# Substitutions in a minibinder against ribosomal protein bS16

The target is small ribosomal subunit protein bS16.

Target sequence: MVTIRLARGGSKKRPFYHLTVTNSRNARDGRFVERVGFFNPIAAGAEVKLSVNQERVTYWLSQGAQPSERVAQLLKEAAKAAA

Starting binder sequence: MSEEEKIKLYLEESEKFFKEALRKLEKASSLEEIKVIVEEMVSFLKEREPHSAKFIEINGNARLAEGDFAAAKDAIRDYIEDFIDFYREELRRR

Predicted structure:
Amino acid sequence: MVTIRLARGGSKKRPFYHLTVTNSRNARDGRFVERVGFFNPIAAGAEVKLSVNQERVTYWLSQGAQPSERVAQLLKEAAKAAA
Amino acid sequence: MSEEEKIKLYLEESEKFFKEALRKLEKASSLEEIKVIVEEMVSFLKEREPHSAKFIEINGNARLAEGDFAAAKDAIRDYIEDFIDFYREELRRR
Repeated sequence: MVTIRLARGGSKKRPFYHLTVTNSRNARDGRFVERVGFFNPIAAGAEVKLSVNQERVTYWLSQGAQPSERVAQLLKEAAKAAA
Repeated sequence: MSEEEKIKLYLEESEKFFKEALRKLEKASSLEEIKVIVEEMVSFLKEREPHSAKFIEINGNARLAEGDFAAAKDAIRDYIEDFIDFYREELRRR
């Protein structure tokens, strides 16, 4: 099963989260396929807080990818902002 | 080459690139040198991670425009270290 999940990243001072497409049907436990966005919960100034590659996300959802609960919330937020 | 092997090679090449970018950044002594490094990262990412390239371009240029060398160096270091840690962790999961 292909999933879209948050992967923790960032520096010691500024944690970021990466929206990643992973293949969980792989015996090697959700191997990386593609990075499709990021979420910076402490974004400030000119920095972007939530950024999603809508074209790639739409493609993966059409292929049956399952977003995690938190990713689903973030995708809803991104869709409202684009509306 | 299998898709798994292509992805592994991509992760390995990316880790190596960003480790070298970090080495260059630590030696940088001007905003112009940092700008070159940002441009190199954007160019490297453009084909395979265009969203990441856009993130680096927008946020990196915003930090450079502030004109504070130490702050810009610190922010770009954070971005590079994040990319290195991401690639390393995904390689470890394989």

All structures are predictions, and each outcome comes from comparing computed interfaces, not from measurement.

## 1. Positions 83 and 94

Changing binder phenylalanine 83 to glutamate and arginine 94 to glutamine gives a variant predicted to bind better. Glu83 replaces packing against target Arg35 with a salt bridge, while Gln94 removes a positive charge beside target Arg31. Neither substitution can be credited alone, and both enter the baseline.

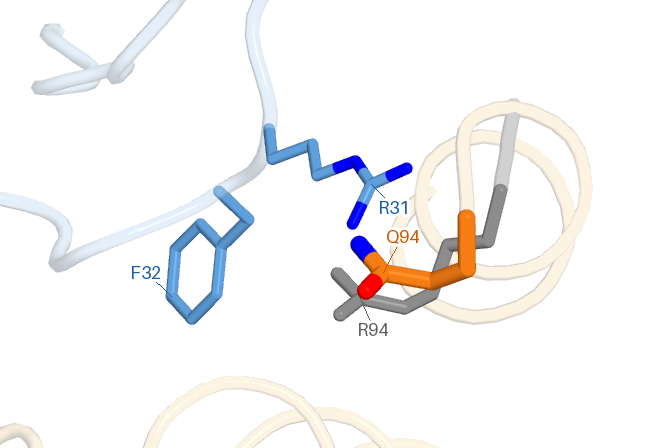
Arginine 94 to glutamine near target Arg31 and Phe32, with the old side chain gray, the new one orange and target residues blue. In every panel, a dashed line is a polar contact in that particular model; the text counts only contacts that most of the models share.

## 2. Position 78

With aspartate 78 changed to glutamine, the design is predicted to bind better. In helix 4, Asp78 only grazes target Ser11 and Arg14, whereas Gln78 packs against Arg14 and hydrogen-bonds to it, probably helped by its longer reach. The substitution is kept.

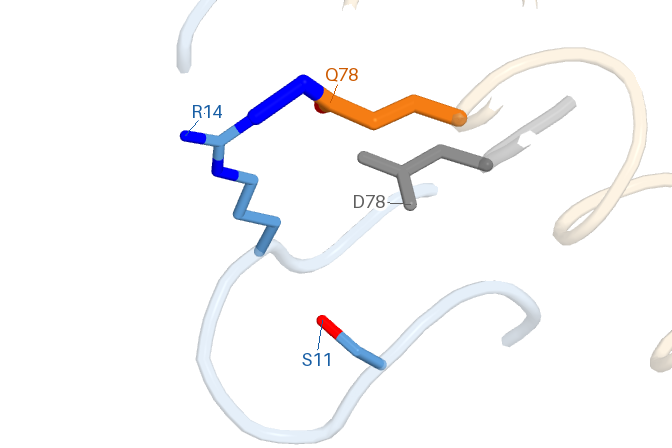
Aspartate 78 to glutamine, with target Ser11 and Arg14.

## 3. Position 52

Serine 52 to glutamate, in helix 3, worsens predicted binding. Ser52 rests against target Phe38, while Glu52 instead forms a salt bridge with target Arg35, and binder Asp82 loses contact with target Phe16. Small size may matter more here than charge pairing, and serine stays.

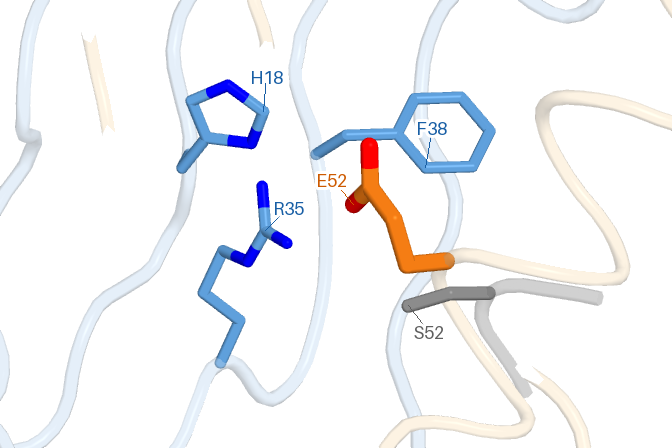
Serine 52 to glutamate, with target His18, Arg35 and Phe38.

## 4. Position 59

The asparagine 59 to glutamine variant is predicted to bind worse. This helix 3 position still touches target Glu47 but loses its packing and backbone hydrogen bond with target Val48. The extra methylene seems to misplace the amide, and Asn59 remains.

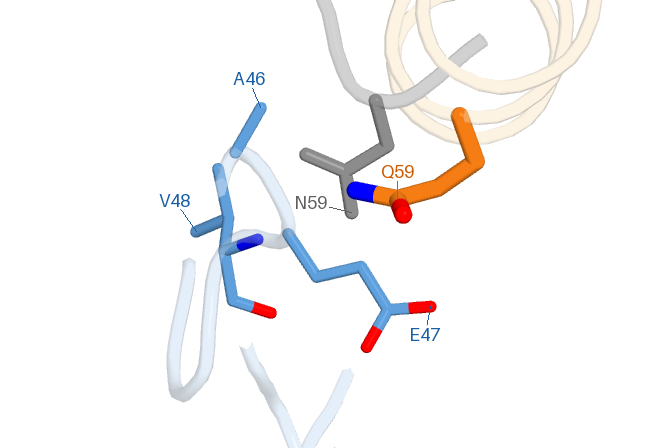
Asparagine 59 to glutamine, with target Ala46, Glu47 and Val48.

## 5. Position 78

Changing glutamine 78 to methionine makes modelled binding worse. Methionine preserves the packing against target Arg14 but not the hydrogen bond, suggesting that the polar tip matters. The baseline keeps Gln78.

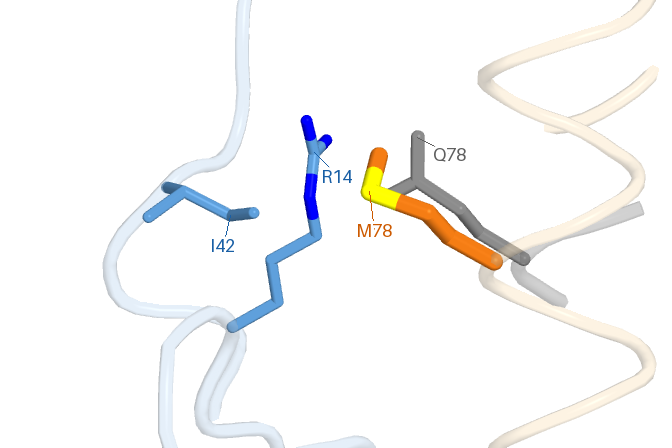
Glutamine 78 to methionine, with target Arg14 and Ile42.

## 6. Position 49

Glutamate 49 to threonine, in a binder loop, yields a design predicted to bind worse. A salt bridge with target Arg35 gives way to simple packing, and new hydrogen bonds from binder His51 to the target backbone apparently do not compensate. Glu49 is retained.

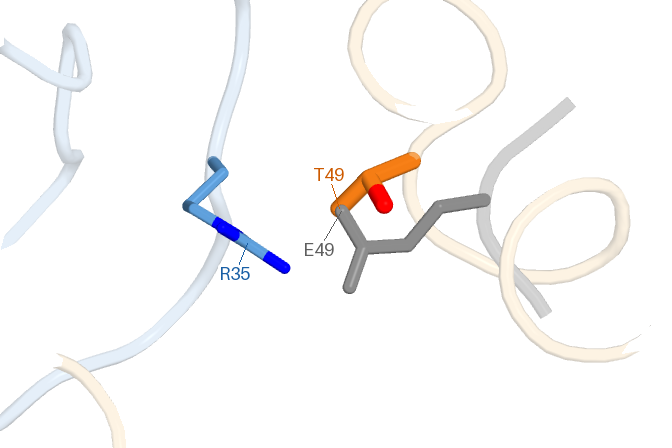
Glutamate 49 to threonine, with target Arg35.

## 7. Positions 49 and 83

A variant combining glutamate 49 to threonine with glutamate 83 to phenylalanine is predicted to bind far worse. Both glutamates form salt bridges with target Arg35 in the baseline. The variant cannot be placed reliably on the target, so its contacts are unknown, and the pair is set aside.

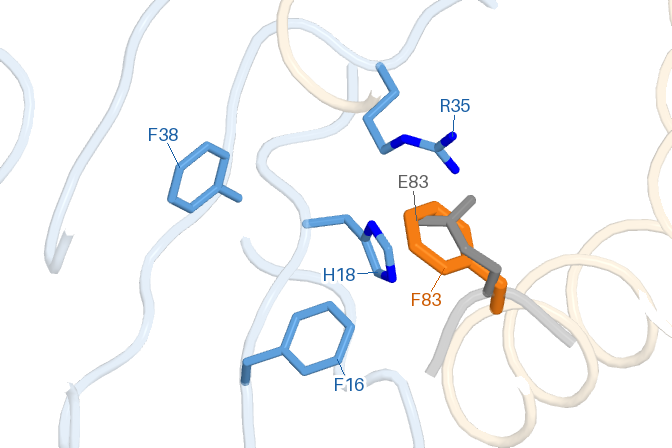
Glutamate 83 to phenylalanine, with target Phe16, His18, Arg35 and Phe38.

## 8. Position 78

Glutamine 78 to glutamate leaves computed binding worse. Glu78 makes a salt bridge with target Arg14, but glutamine's packing there disappears, as does that of binder Asp82 against target Phe16. The neutral amide appears to fit better than either acid, and it stays.

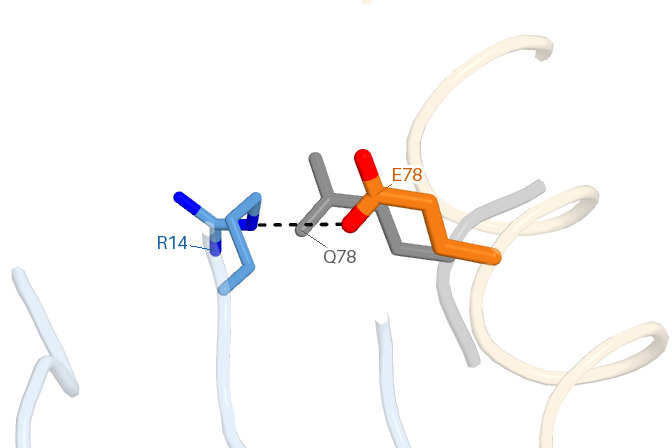
Glutamine 78 to glutamate, with target Arg14.

## 9. Position 83

With only glutamate 83 changed to phenylalanine, the design is predicted to bind far better. The restored ring trades a salt bridge with target Arg35 for packing against target His18, Arg35 and Phe38, and binder Tyr87 also settles against Arg35. Covering this surface is probably worth more than the charge pair. This becomes the baseline. It differs from variant 7 only at position 49, which implicates the loss of Glu49 in that result.

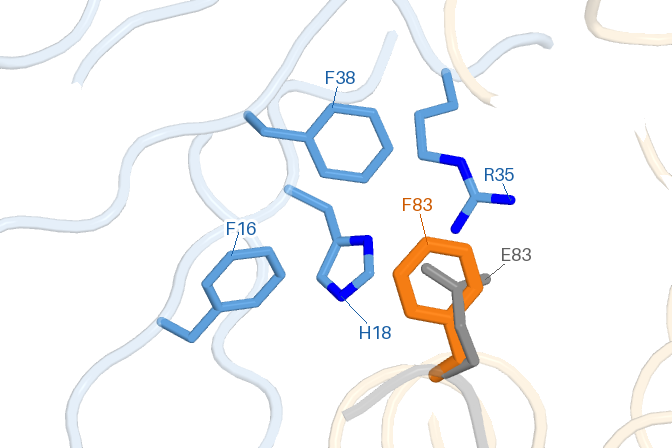
Glutamate 83 to phenylalanine, with target Phe16, His18, Arg35 and Phe38.

## 10. Positions 51 and 78

Together, histidine 51 to serine and glutamine 78 to tyrosine make predicted binding far worse. Binder His51 hydrogen-bonds to target Ser51 and lies against Val52 and Asn53; its replacement bonds instead to target Asn53 and the Arg35 backbone. Tyr78 shifts its hydrogen bond to the backbone of target Arg14. Either change could be responsible, and neither is kept.

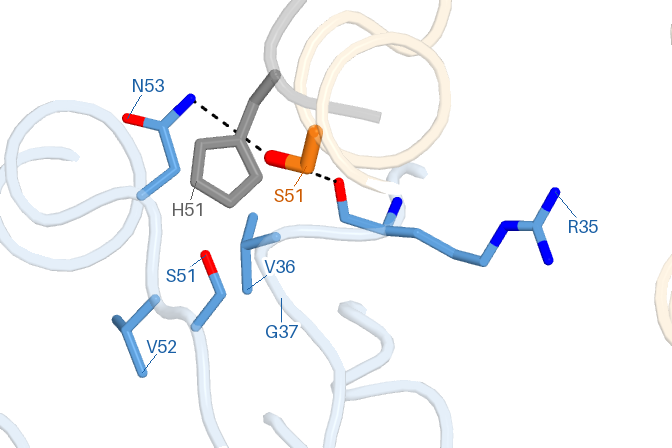
Histidine 51 to serine, with target Arg35, Val36, Ser51, Val52 and Asn53.

## 11. Positions 4 and 83

The variant carrying glutamate 4 to leucine and phenylalanine 83 to proline is predicted to bind far worse. Leu4, in helix 1, touches target Arg31 without the former salt bridge. Pro83 makes no lasting target contact and, lacking a backbone NH, may distort helix 4. The effects cannot be separated, and the baseline stands.

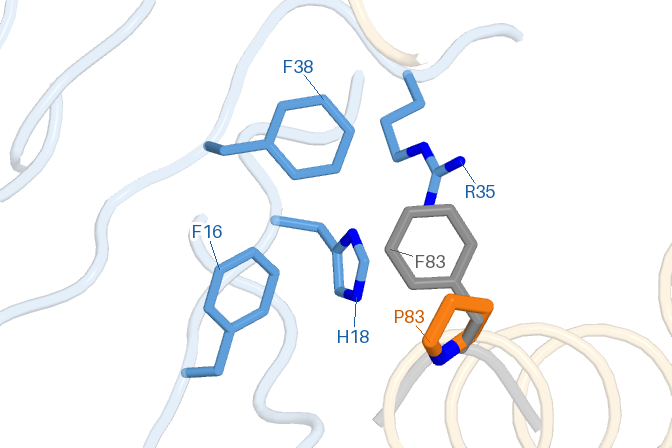
Phenylalanine 83 to proline, with target Phe16, His18, Arg35 and Phe38.

## 12. Position 51

Histidine 51 to phenylalanine gives much worse modelled binding. The new ring in helix 3 contacts target Phe38, Ser51, Val52 and Asn53 but cannot hydrogen-bond to that serine, a likely cause of the decline. Binder Tyr87 also stops packing against target Arg35. Histidine is retained.

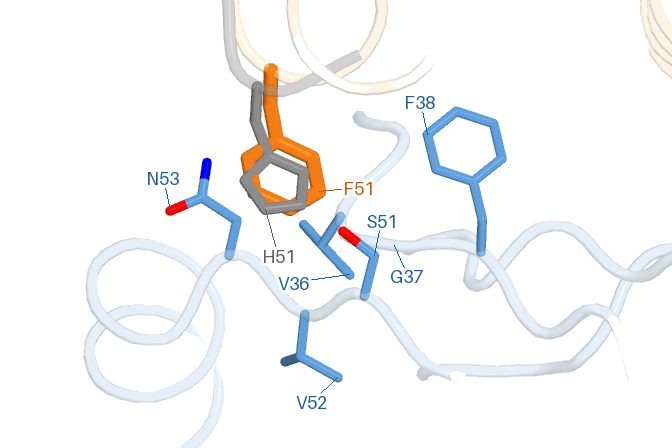
Histidine 51 to phenylalanine, with target Phe38, Ser51, Val52 and Asn53.

## 13. Position 51

When histidine 51 is changed to tyrosine, the design is predicted to bind far worse. Tyr51 touches target Ser51 and Asn53, but its hydroxyl does not recover the hydrogen bond, and binder Tyr87 again loses its packing. The site appears to need a compact polar ring, so His51 stays.

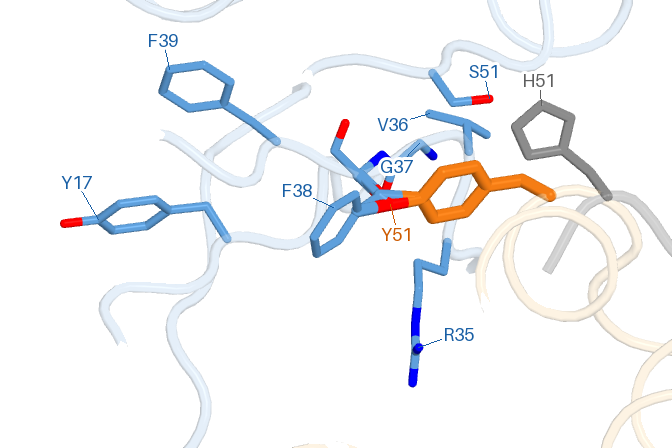
Histidine 51 to tyrosine, with target Arg35, Phe38 and Ser51.

## 14. Position 87

Tyrosine 87 to glutamine, in helix 4, worsens expected binding. Tyr87 packs against and hydrogen-bonds to target Arg35, whereas Gln87 has no consistent partner. Binder Ser52 also loses its bond to Arg35, suggesting that the tyrosine helps position this arginine. The substitution is dropped.

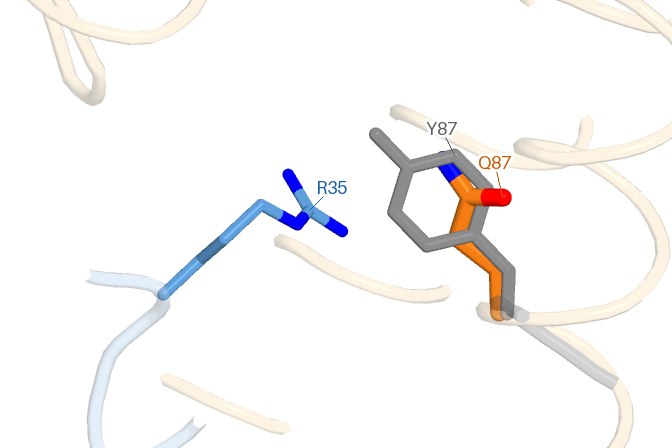
Tyrosine 87 to glutamine, with target Arg35.

## 15. Position 93

The arginine 93 to tyrosine variant is predicted to bind about as well as the baseline. It removes a like charge near target Arg5 and adds contact with target Asp29. These contacts do not explain the lack of benefit, and Arg93 remains.

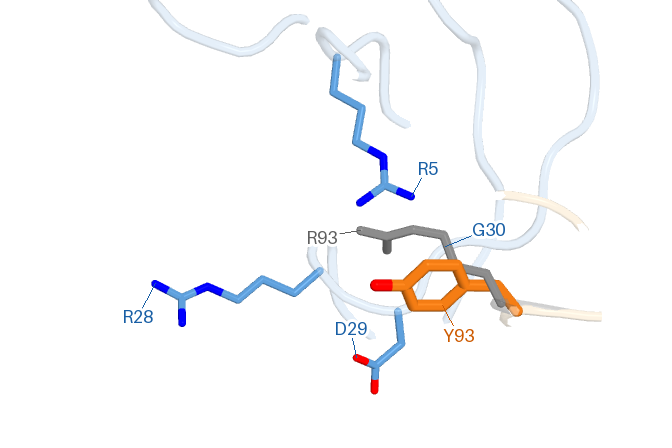
Arginine 93 to tyrosine, with target Arg5 and Asp29.

## 16. Positions 59 and 94

Pairing asparagine 59 to glutamate with glutamine 94 to phenylalanine produces a design predicted to bind far worse. In the baseline, Asn59 bonds to the target Val48 backbone, while Gln94 only brushes target Arg31 and Phe32. Target Glu47 might repel Glu59, but no dependable binding arrangement emerges to support this. Both substitutions are discarded.

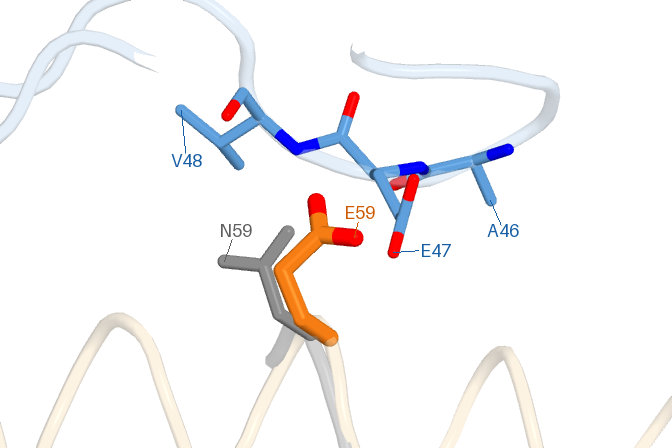
Asparagine 59 to glutamate, overlaid on the earlier design's pose, with target Ala46, Glu47 and Val48.

## 17. Positions 52 and 86

With serine 52 changed to tyrosine and phenylalanine 86 to tyrosine, computed binding is far worse. Tyr52 exchanges a hydrogen bond to target Arg35 for bonds to target His18 and the Gly37 backbone, and Tyr86 bonds to target Thr20. Meanwhile, binder Phe55, Arg63 and Tyr79 each lose packing, so added bulk at either position may displace neighbors. The baseline is unchanged.

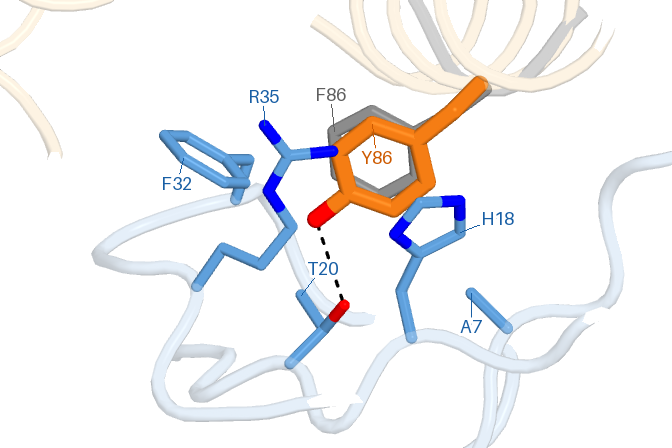
Phenylalanine 86 to tyrosine, with target Ala7, His18, Thr20, Phe32 and Arg35.

## 18. Position 59

Asparagine 59 to tryptophan gives a variant predicted to bind far worse. Asn59 fits against target Glu47 and the Val48 backbone, whereas the variant finds no reliable placement. The indole may be too large for this site, and it is not adopted.

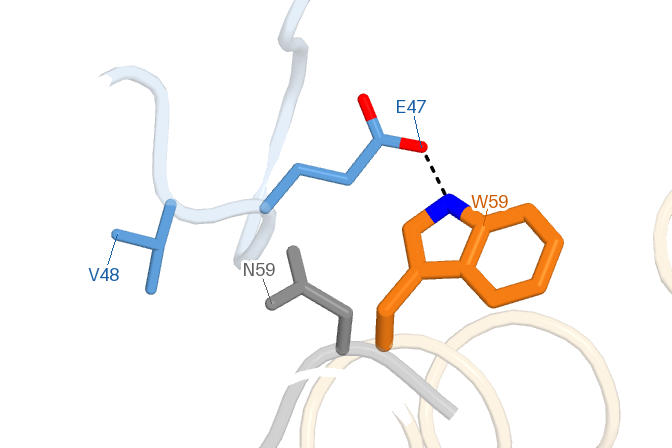
Asparagine 59 to tryptophan, with target Glu47 and Val48.

## What the predictions favor

Variant 9 is the best overall and is predicted to bind far better than the start. Its net substitutions are aspartate 78 to glutamine and arginine 94 to glutamine, the latter never tested alone.

Final binder sequence: MSEEEKIKLYLEESEKFFKEALRKLEKASSLEEIKVIVEEMVSFLKEREPHSAKFIEINGNARLAEGDFAAAKDAIRQYIEDFIDFYREELRRQ

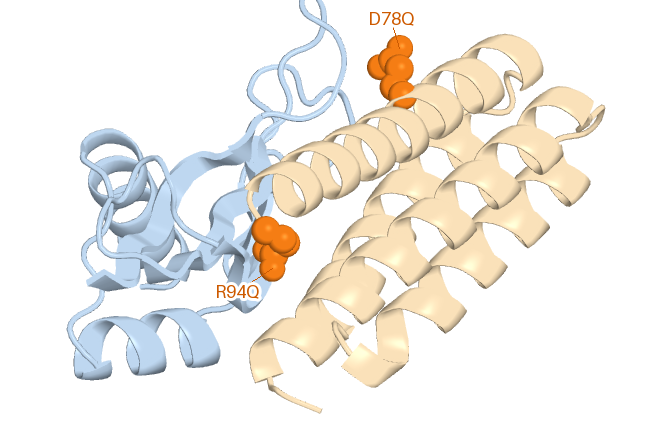
The final complex, with the target pale blue, the binder pale orange and side chains that differ from the start as orange spheres.

The predictions favor an aromatic core on helix 4, where binder Phe83, Phe86 and Tyr87 together cover target His18, Phe32, Arg35 and Phe38. Target Arg35 is best served by this packing plus a salt bridge from binder Glu49. Around the core, they favor closely fitted polar residues on the binder: histidine at 51 for target Ser51, a small serine at 52, asparagine at 59 for the target Val48 backbone, and glutamine at 78 for target Arg14.

They disfavor removing Glu49, enlarging positions 51, 52 or 59, and giving up the rings at 83 or 87. Nor does every position near a target arginine call for an acid: glutamate at binder position 52, 78 or 83 forms a salt bridge, yet each gives worse predicted binding than the neutral residue retained there.